Engineer: The target is a DinB-like domain-containing protein from Brevibacillus panacihumi, possibly just one domain of it: MSKKSQIFVEQIALFHKEKGWYPPVLEVVQGLTAEQAKWKGEGQHSIWELLAHLTFWNERWLHRYRQESVENLESNEATFSVMTAEGEEEEAWRSLIERFDSVMNEWKRELNGCDDSKMDEPLPFDPSCTWWEALSCLTTHNTYHLGQMVTIRKQQGL

The starting design is a 71-residue minibinder: MFGFYDDLTEEEFKEAVKELRKEIEESPGFFYKEEAYDILEAAEKTKDEFMRNMFLTQVQLILFIYERKNR

Here is the predicted structure of the unmutated complex.
Amino acid sequence: MSKKSQIFVEQIALFHKEKGWYPPVLEVVQGLTAEQAKWKGEGQHSIWELLAHLTFWNERWLHRYRQESVENLESNEATFSVMTAEGEEEEAWRSLIERFDSVMNEWKRELNGCDDSKMDEPLPFDPSCTWWEALSCLTTHNTYHLGQMVTIRKQQGL
Amino acid sequence: MFGFYDDLTEEEFKEAVKELRKEIEESPGFFYKEEAYDILEAAEKTKDEFMRNMFLTQVQLILFIYERKNR
Repeated sequence: MSKKSQIFVEQIALFHKEKGWYPPVLEVVQGLTAEQAKWKGEGQHSIWELLAHLTFWNERWLHRYRQESVENLESNEATFSVMTAEGEEEEAWRSLIERFDSVMNEWKRELNGCDDSKMDEPLPFDPSCTWWEALSCLTTHNTYHLGQMVTIRKQQGL
Repeated sequence: MFGFYDDLTEEEFKEAVKELRKEIEESPGFFYKEEAYDILEAAEKTKDEFMRNMFLTQVQLILFIYERKNR
């Protein structure tokens, strides 16, 4: 495993569930009900919307990394959407957490198993950008939204 | 102080690069020092303002997480 991919394995782990300088996603969501996850401060997204958005982007980039097709995206705002039938919200919330956990575990597996040269290879769909550069953006984006989730949890007194 | 780079003028961007390069150089030789330089160089070469600000932020994140571990 290259040092470049090792950086991203470690940053994904710190984002996902390992202790470090900041609480990981799984700690921030631990014990939250669907109602607490849907809570919104003024002008903010909820923890649920942020987790949906993060799961969407990490899963989309995982599919791209595996050279699998991705669906057309209507808008970035749509990736925050949470639509559930009444009476099913707790199941939907837990299902999203499980999906997130699965996606992040698959990312760690892919990066641990990748060729040493992979990080320096161009994206097939954008040869001006390397995988190293794309993953730098993805992991930075992960940390940005995690900071928002931590703040929202604190705003609720949790 | 860790923070996300946003809405930098060209002069502010150049100053941020200079400051981060100095911070990398003055660090006590943490494991990912060369990789931090590589991302900083990518920021300097990238024309897309959003992407280059994200690269600067990643350099800062690497320093925050890893430089302190090696002190």

Where does it sit?

Analyst: Against a mostly helical surface, including target Lys3 to Leu14, Trp132 to Tyr144, and the loop residue Trp21. The binder uses its second and third helices and nearby loops. All structures and binding effects here are computed, not measured.

Engineer: What does Ile65 to Met do in the binder's third helix?

Analyst: Predicted binding is stronger, and this mutant becomes the current lead. Methionine keeps isoleucine's contact with target Leu14 and its backbone hydrogen bond to Trp21, while adding packing against target Gln11 and Trp21. The longer, flexible chain probably fits this patch better.

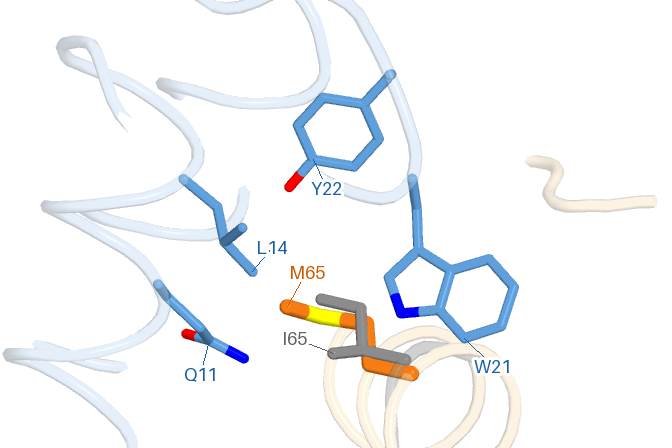
Ile65 to Met, with the old side chain gray, the new one orange, and target Gln11, Leu14, Trp21 and Tyr22 blue. The close-ups each come from a single predicted structure, whose polar contacts are dashed; the text counts only contacts that most of the models share.

Engineer: And Ala42 to Gly, in the second helix?

Analyst: It scores above the current lead and is carried forward. Alanine touched target Trp132, whereas glycine only grazes Glu133. Binder Glu35 loses its salt bridge to target Lys3 but meets Trp132, to which binder Asp38 now hydrogen-bonds. Removing the methyl may let the helix settle against that ring.

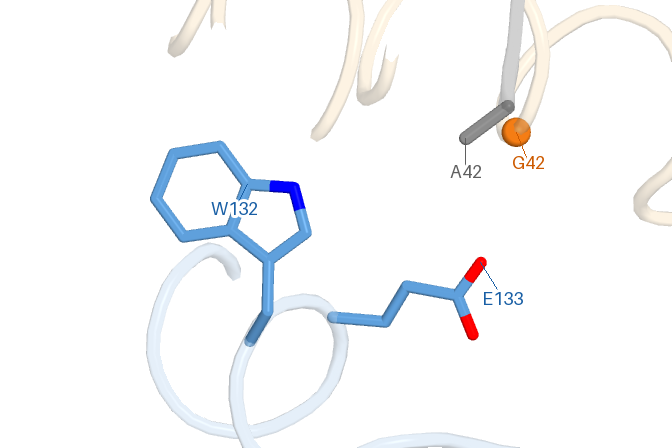
Ala42 to Gly, with target Trp132 and Glu133.

Engineer: What about Tyr32 to Val with Met54 to Gln?

Analyst: The pair severely underperforms in silico, with no reliable placement of the binder. In the lead, loop residue Tyr32 lies against target Lys3, Gln6 and Ile7 and hydrogen-bonds to Glu10. Met54, in the third helix, covers target Cys137 and Thr140. Losing the ring or adding polarity could each be responsible.

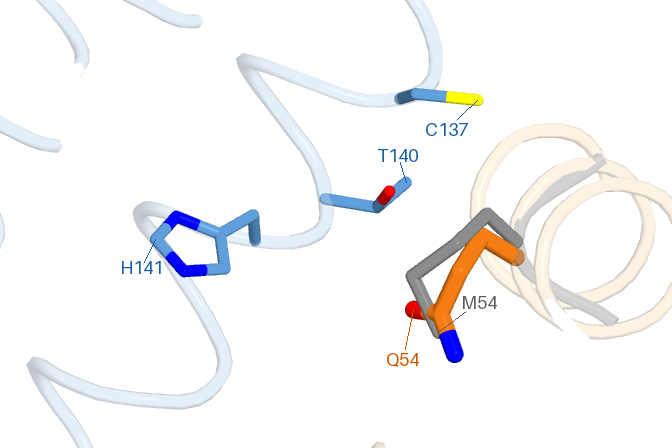
Met54 to Gln, overlaid on the earlier pose, with target Cys137, Thr140 and His141.

Engineer: How does Gln58 to Asn fare, midway along the third helix?

Analyst: It is expected to reduce affinity. Glutamine hydrogen-bonds to target Gln11 and Ser136, while asparagine bonds to Gln11, Thr139, Thr140 and the Ser136 backbone. However, binder Glu35 and Asp38 lose their contacts with target Trp132. The shorter amide may make its bonds at the expense of the neighboring fit.

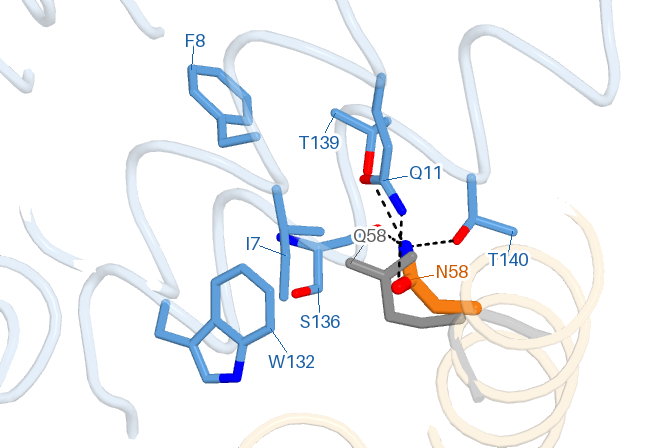
Gln58 to Asn, with target Gln11, Trp132, Ser136, Thr139 and Thr140.

Engineer: What happens with Tyr32 to Asn?

Analyst: Predicted binding is much weaker, and no dependable pose emerges. Asparagine is polar but probably too small to cover target Lys3, Gln6 and Ile7 while reaching Glu10. Changing this position alone is enough to upset the model.

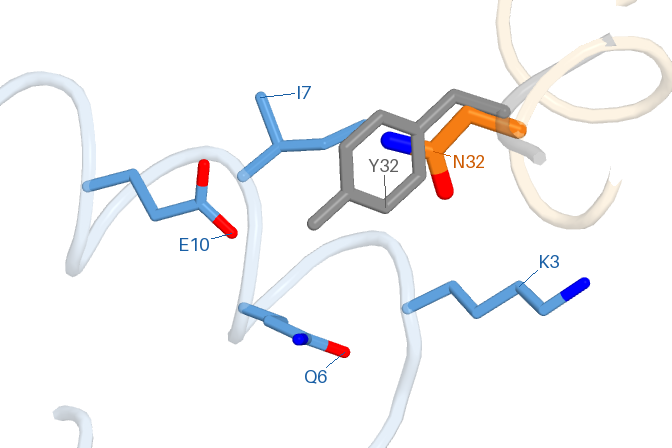
Tyr32 to Asn, overlaid on the earlier pose, with target Lys3, Gln6, Ile7 and Glu10.

Engineer: And Leu61 to Ile, in the third helix?

Analyst: That mutant scores below the current lead. Both side chains touch target Thr140 and Thr143. Binder Lys45 gains a salt bridge to target Glu133, while binder Met65 loses contact with target Glu10. Isoleucine branches close to the backbone, which may suit this helical position less well.

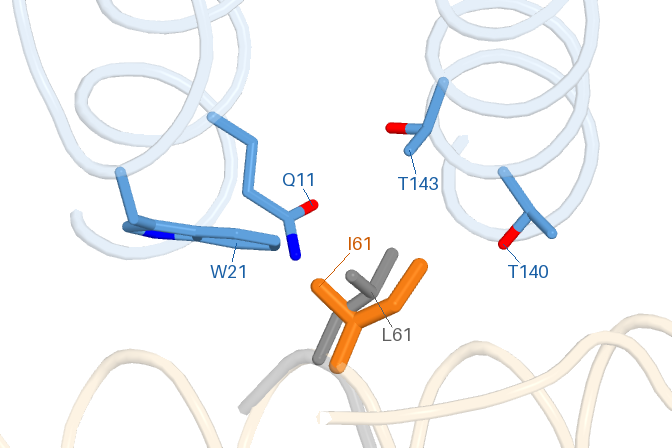
Leu61 to Ile, with target Gln11, Trp21, Thr140 and Thr143.

Engineer: Suppose Phe31 to Glu comes with Leu61 to Met?

Analyst: Together they are predicted to stabilize the complex greatly, and both join the lead. In the loop, Glu31 keeps the backbone hydrogen bond to target Lys3 but gives up phenylalanine's packing there. Unbranched Met61 retains target Thr140 and Thr143 and also reaches Gln11. Better packing or a negative charge near the lysine could help, but neither substitution is isolated.

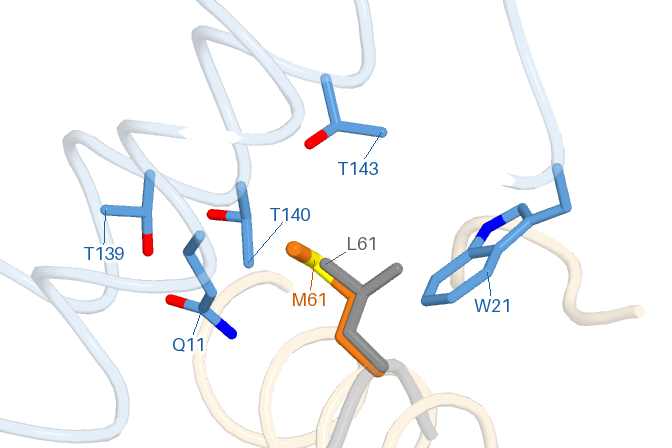
Leu61 to Met, with target Gln11, Trp21, Thr140 and Thr143.

Engineer: What does Phe50 to Trp do, early in the third helix?

Analyst: Predicted binding is essentially unchanged, so the lead stays. Phenylalanine has no consistent target contact. The larger ring reaches target Cys137, apparently too marginally to matter.

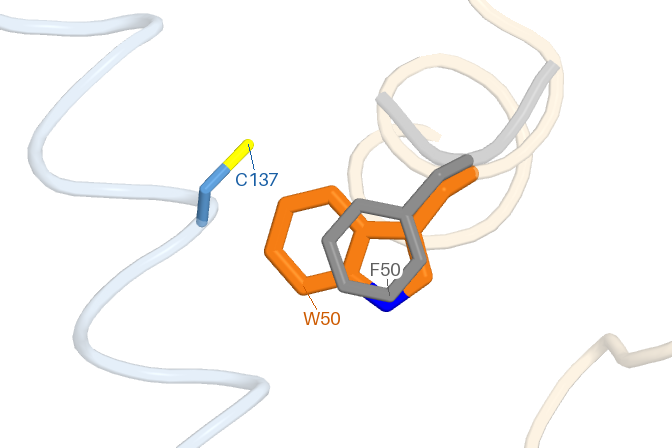
Phe50 to Trp, with target Cys137.

Engineer: And Asn53 to Asp, in the same helix, with Gln58 to Asn?

Analyst: This combination scores far below the current lead. Position 53 has no lasting target contact either way. Asn58 bonds to target Thr139, Thr140 and the Ser136 backbone but loses Gln11, and binder Asp38 lets go of target Trp132. The earlier result makes Asn58 the likelier cause.

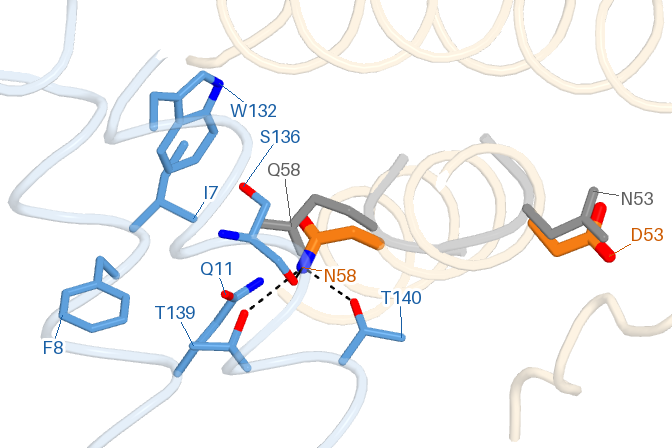
Gln58 to Asn and Asn53 to Asp, with target Gln11, Ser136, Thr139 and Thr140.

Engineer: How about Phe50 to Trp with Gln58 to Asn?

Analyst: It underperforms in silico. Trp50 makes no regular target contact here, and Asn58 again trades target Gln11 for the threonines. Binder Asp38, Met54 and Met65 lose contact with target Trp132, Cys137 and Trp21, respectively, suggesting a looser fit.

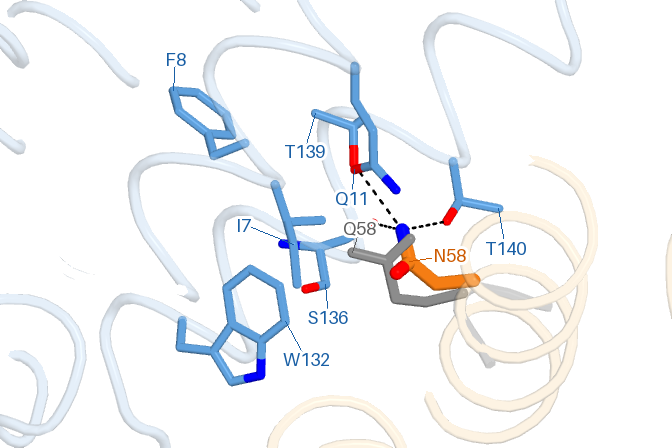
Gln58 to Asn, with target Gln11, Trp132, Ser136, Thr139 and Thr140.

Engineer: And Gln58 to Asn alone, on the current lead?

Analyst: It is predicted to destabilize the complex substantially, so it needs no partner to do harm. The same bonds are exchanged, while binder Asp38 loses target Trp132 and binder Met65 loses target Trp21. Glutamine's length probably lets it span the site without disturbing its neighbors. The contacts don't explain the milder loss alongside Trp50.

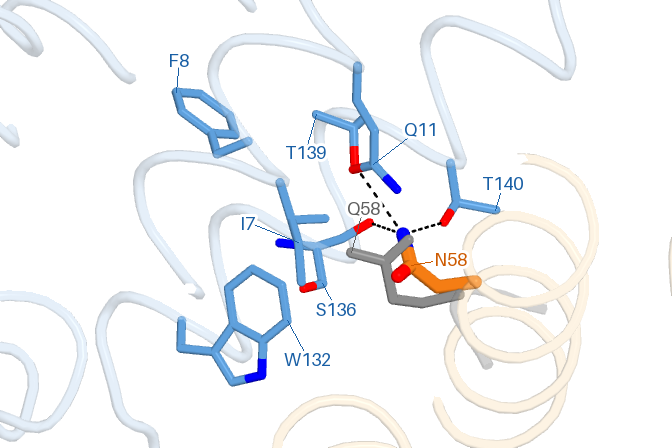
Gln58 to Asn, with target Ile7, Gln11, Ser136, Thr139 and Thr140.

Engineer: What about Val17 to Ala, in the first helix?

Analyst: It scores about level with the lead and is not kept. Neither residue engages the target, which probably explains the indifference.

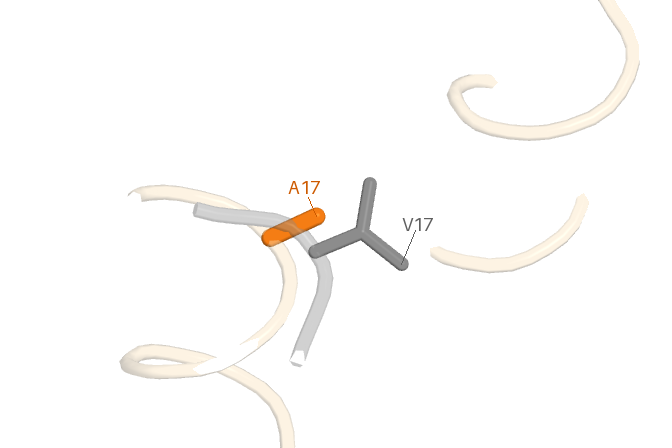
Val17 to Ala, with no target residue near enough to draw.

Engineer: And Ile62 to Gly, in the third helix?

Analyst: Expected affinity drops sharply. Isoleucine nestles against target Ile7 and Trp132, whereas glycine holds no contact and the binder docks differently. The substitution likely removes a hydrophobic anchor and may also loosen the helix.

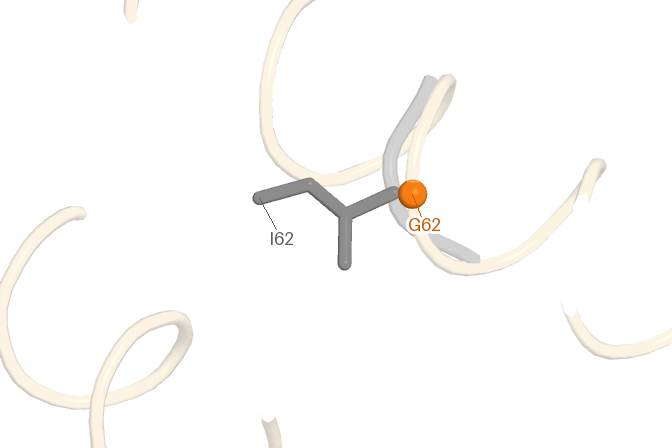
Ile62 to Gly, with the old binder overlaid on the new pose and no target residue near enough to draw.

Engineer: How does Glu35 to Gly fare, in the second helix?

Analyst: It scores far below the lead, leaving the binder's placement uncertain. Glutamate lies against target Lys3, Lys4, Ile7 and Trp132. Its carbon chain offers packing and its charge plausibly suits the lysines, while glycine supplies neither.

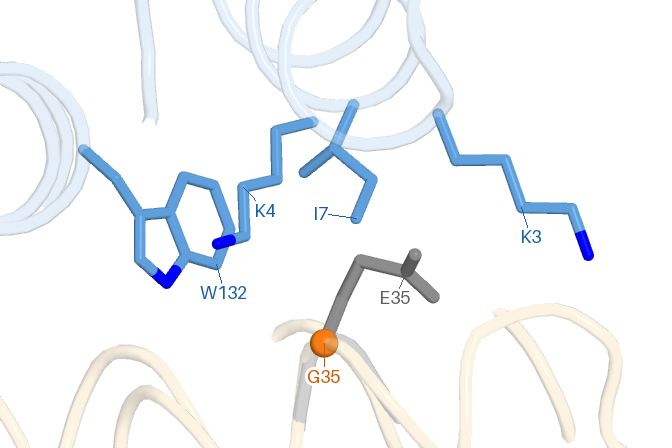
Glu35 to Gly, overlaid on the earlier pose, with target Lys3, Lys4, Ile7 and Trp132.

Engineer: What if Phe50 to Trp accompanies Asn53 to Asp?

Analyst: Predicted binding hardly moves, and neither is adopted. Trp50 gains target Cys137, Asp53 stays out of contact, and binder Met54 loses target His141. Both positions appear peripheral.

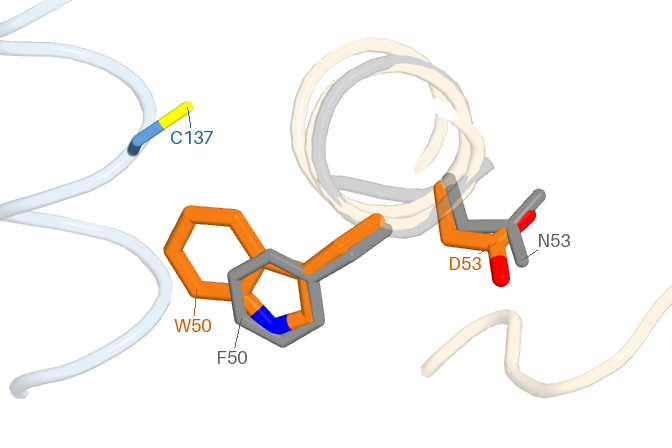
Phe50 to Trp and Asn53 to Asp, with target Cys137.

Engineer: And Phe55 to Pro with Met61 to Leu?

Analyst: Predicted binding is far weaker, without a trustworthy pose. In the lead, Phe55 rests against target Glu133 and Cys137, and Met61 against target Gln11, Thr140 and Thr143. Earlier leads accommodated Leu61, so I suspect proline, which removes the ring and can disrupt the third helix. The pair cannot settle that.

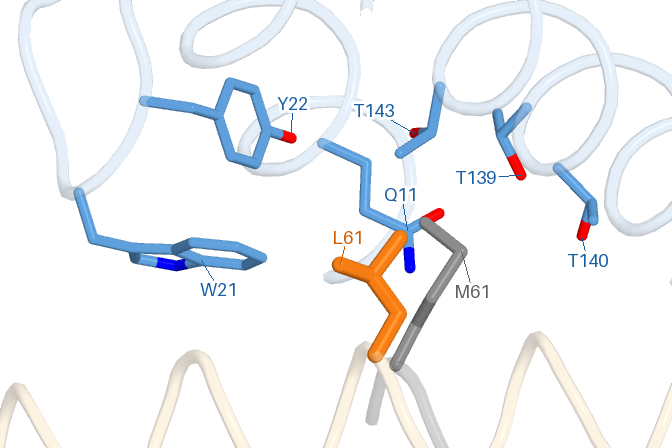
Met61 to Leu, with target Gln11, Trp21, Thr140 and Thr143.

Engineer: What does Ile39 to Leu do, in the second helix?

Analyst: It performs about equally in silico, so isoleucine stays. Leucine keeps target Trp132 and Glu133 but loses Ser136. Binder Asp38 also loses its hydrogen bond to target Trp132, so that bond alone probably doesn't explain the Asn58 results.

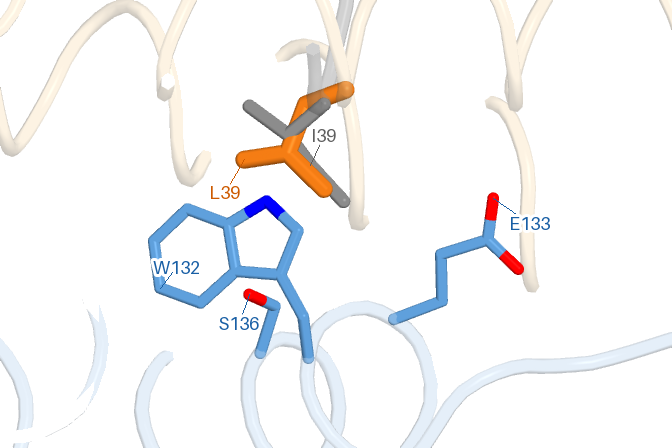
Ile39 to Leu, with target Trp132, Glu133 and Ser136.

Engineer: Which design comes out best overall?

Analyst: The one carrying Phe31 to Glu, Ala42 to Gly, Leu61 to Met and Ile65 to Met. It scores far above the start, with a confidently predicted interface: MFGFYDDLTEEEFKEAVKELRKEIEESPGFEYKEEAYDILEGAEKTKDEFMRNMFLTQVQMILFMYERKNR

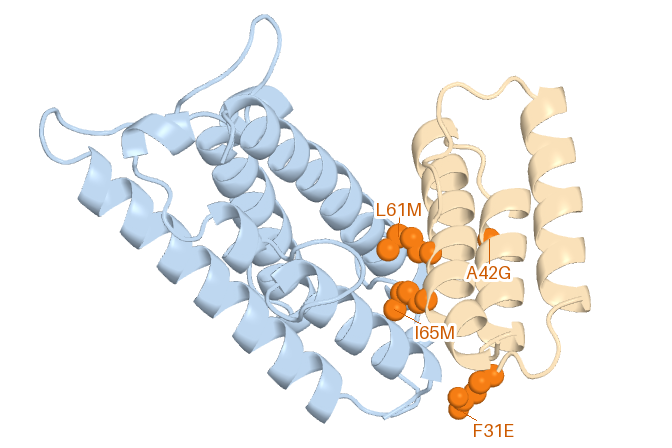
The final complex, with the target pale blue, the binder pale orange and side chains that differ from the start as orange spheres.

Engineer: So what does this target want from a binder?

Analyst: The predictions favor binder Tyr32 across target Lys3, Gln6 and Ile7, and binder Glu35 beside target Lys3, Lys4 and Trp132. Around that tryptophan, they favor hydrophobic bulk at binder position 62, isoleucine or leucine at 39, and glycine over alanine at 42. Binder position 58 suits an amide long enough to bridge target Gln11 and Ser136. Flexible Met65 suits the patch by target Trp21, while Met61 and Glu31 are supported only as a pair. Binder Met54 and Phe55 cover target Cys137, though neither is changed alone.

The predictions argue against shrinking binder residues 32, 35, 58 or 62, placing isoleucine at 61, and probably putting proline in the third helix. The substitutions at 17, 50 and 53 offer no predicted gain, and extra hydrogen bonds seem to be worth little when the surrounding fit suffers.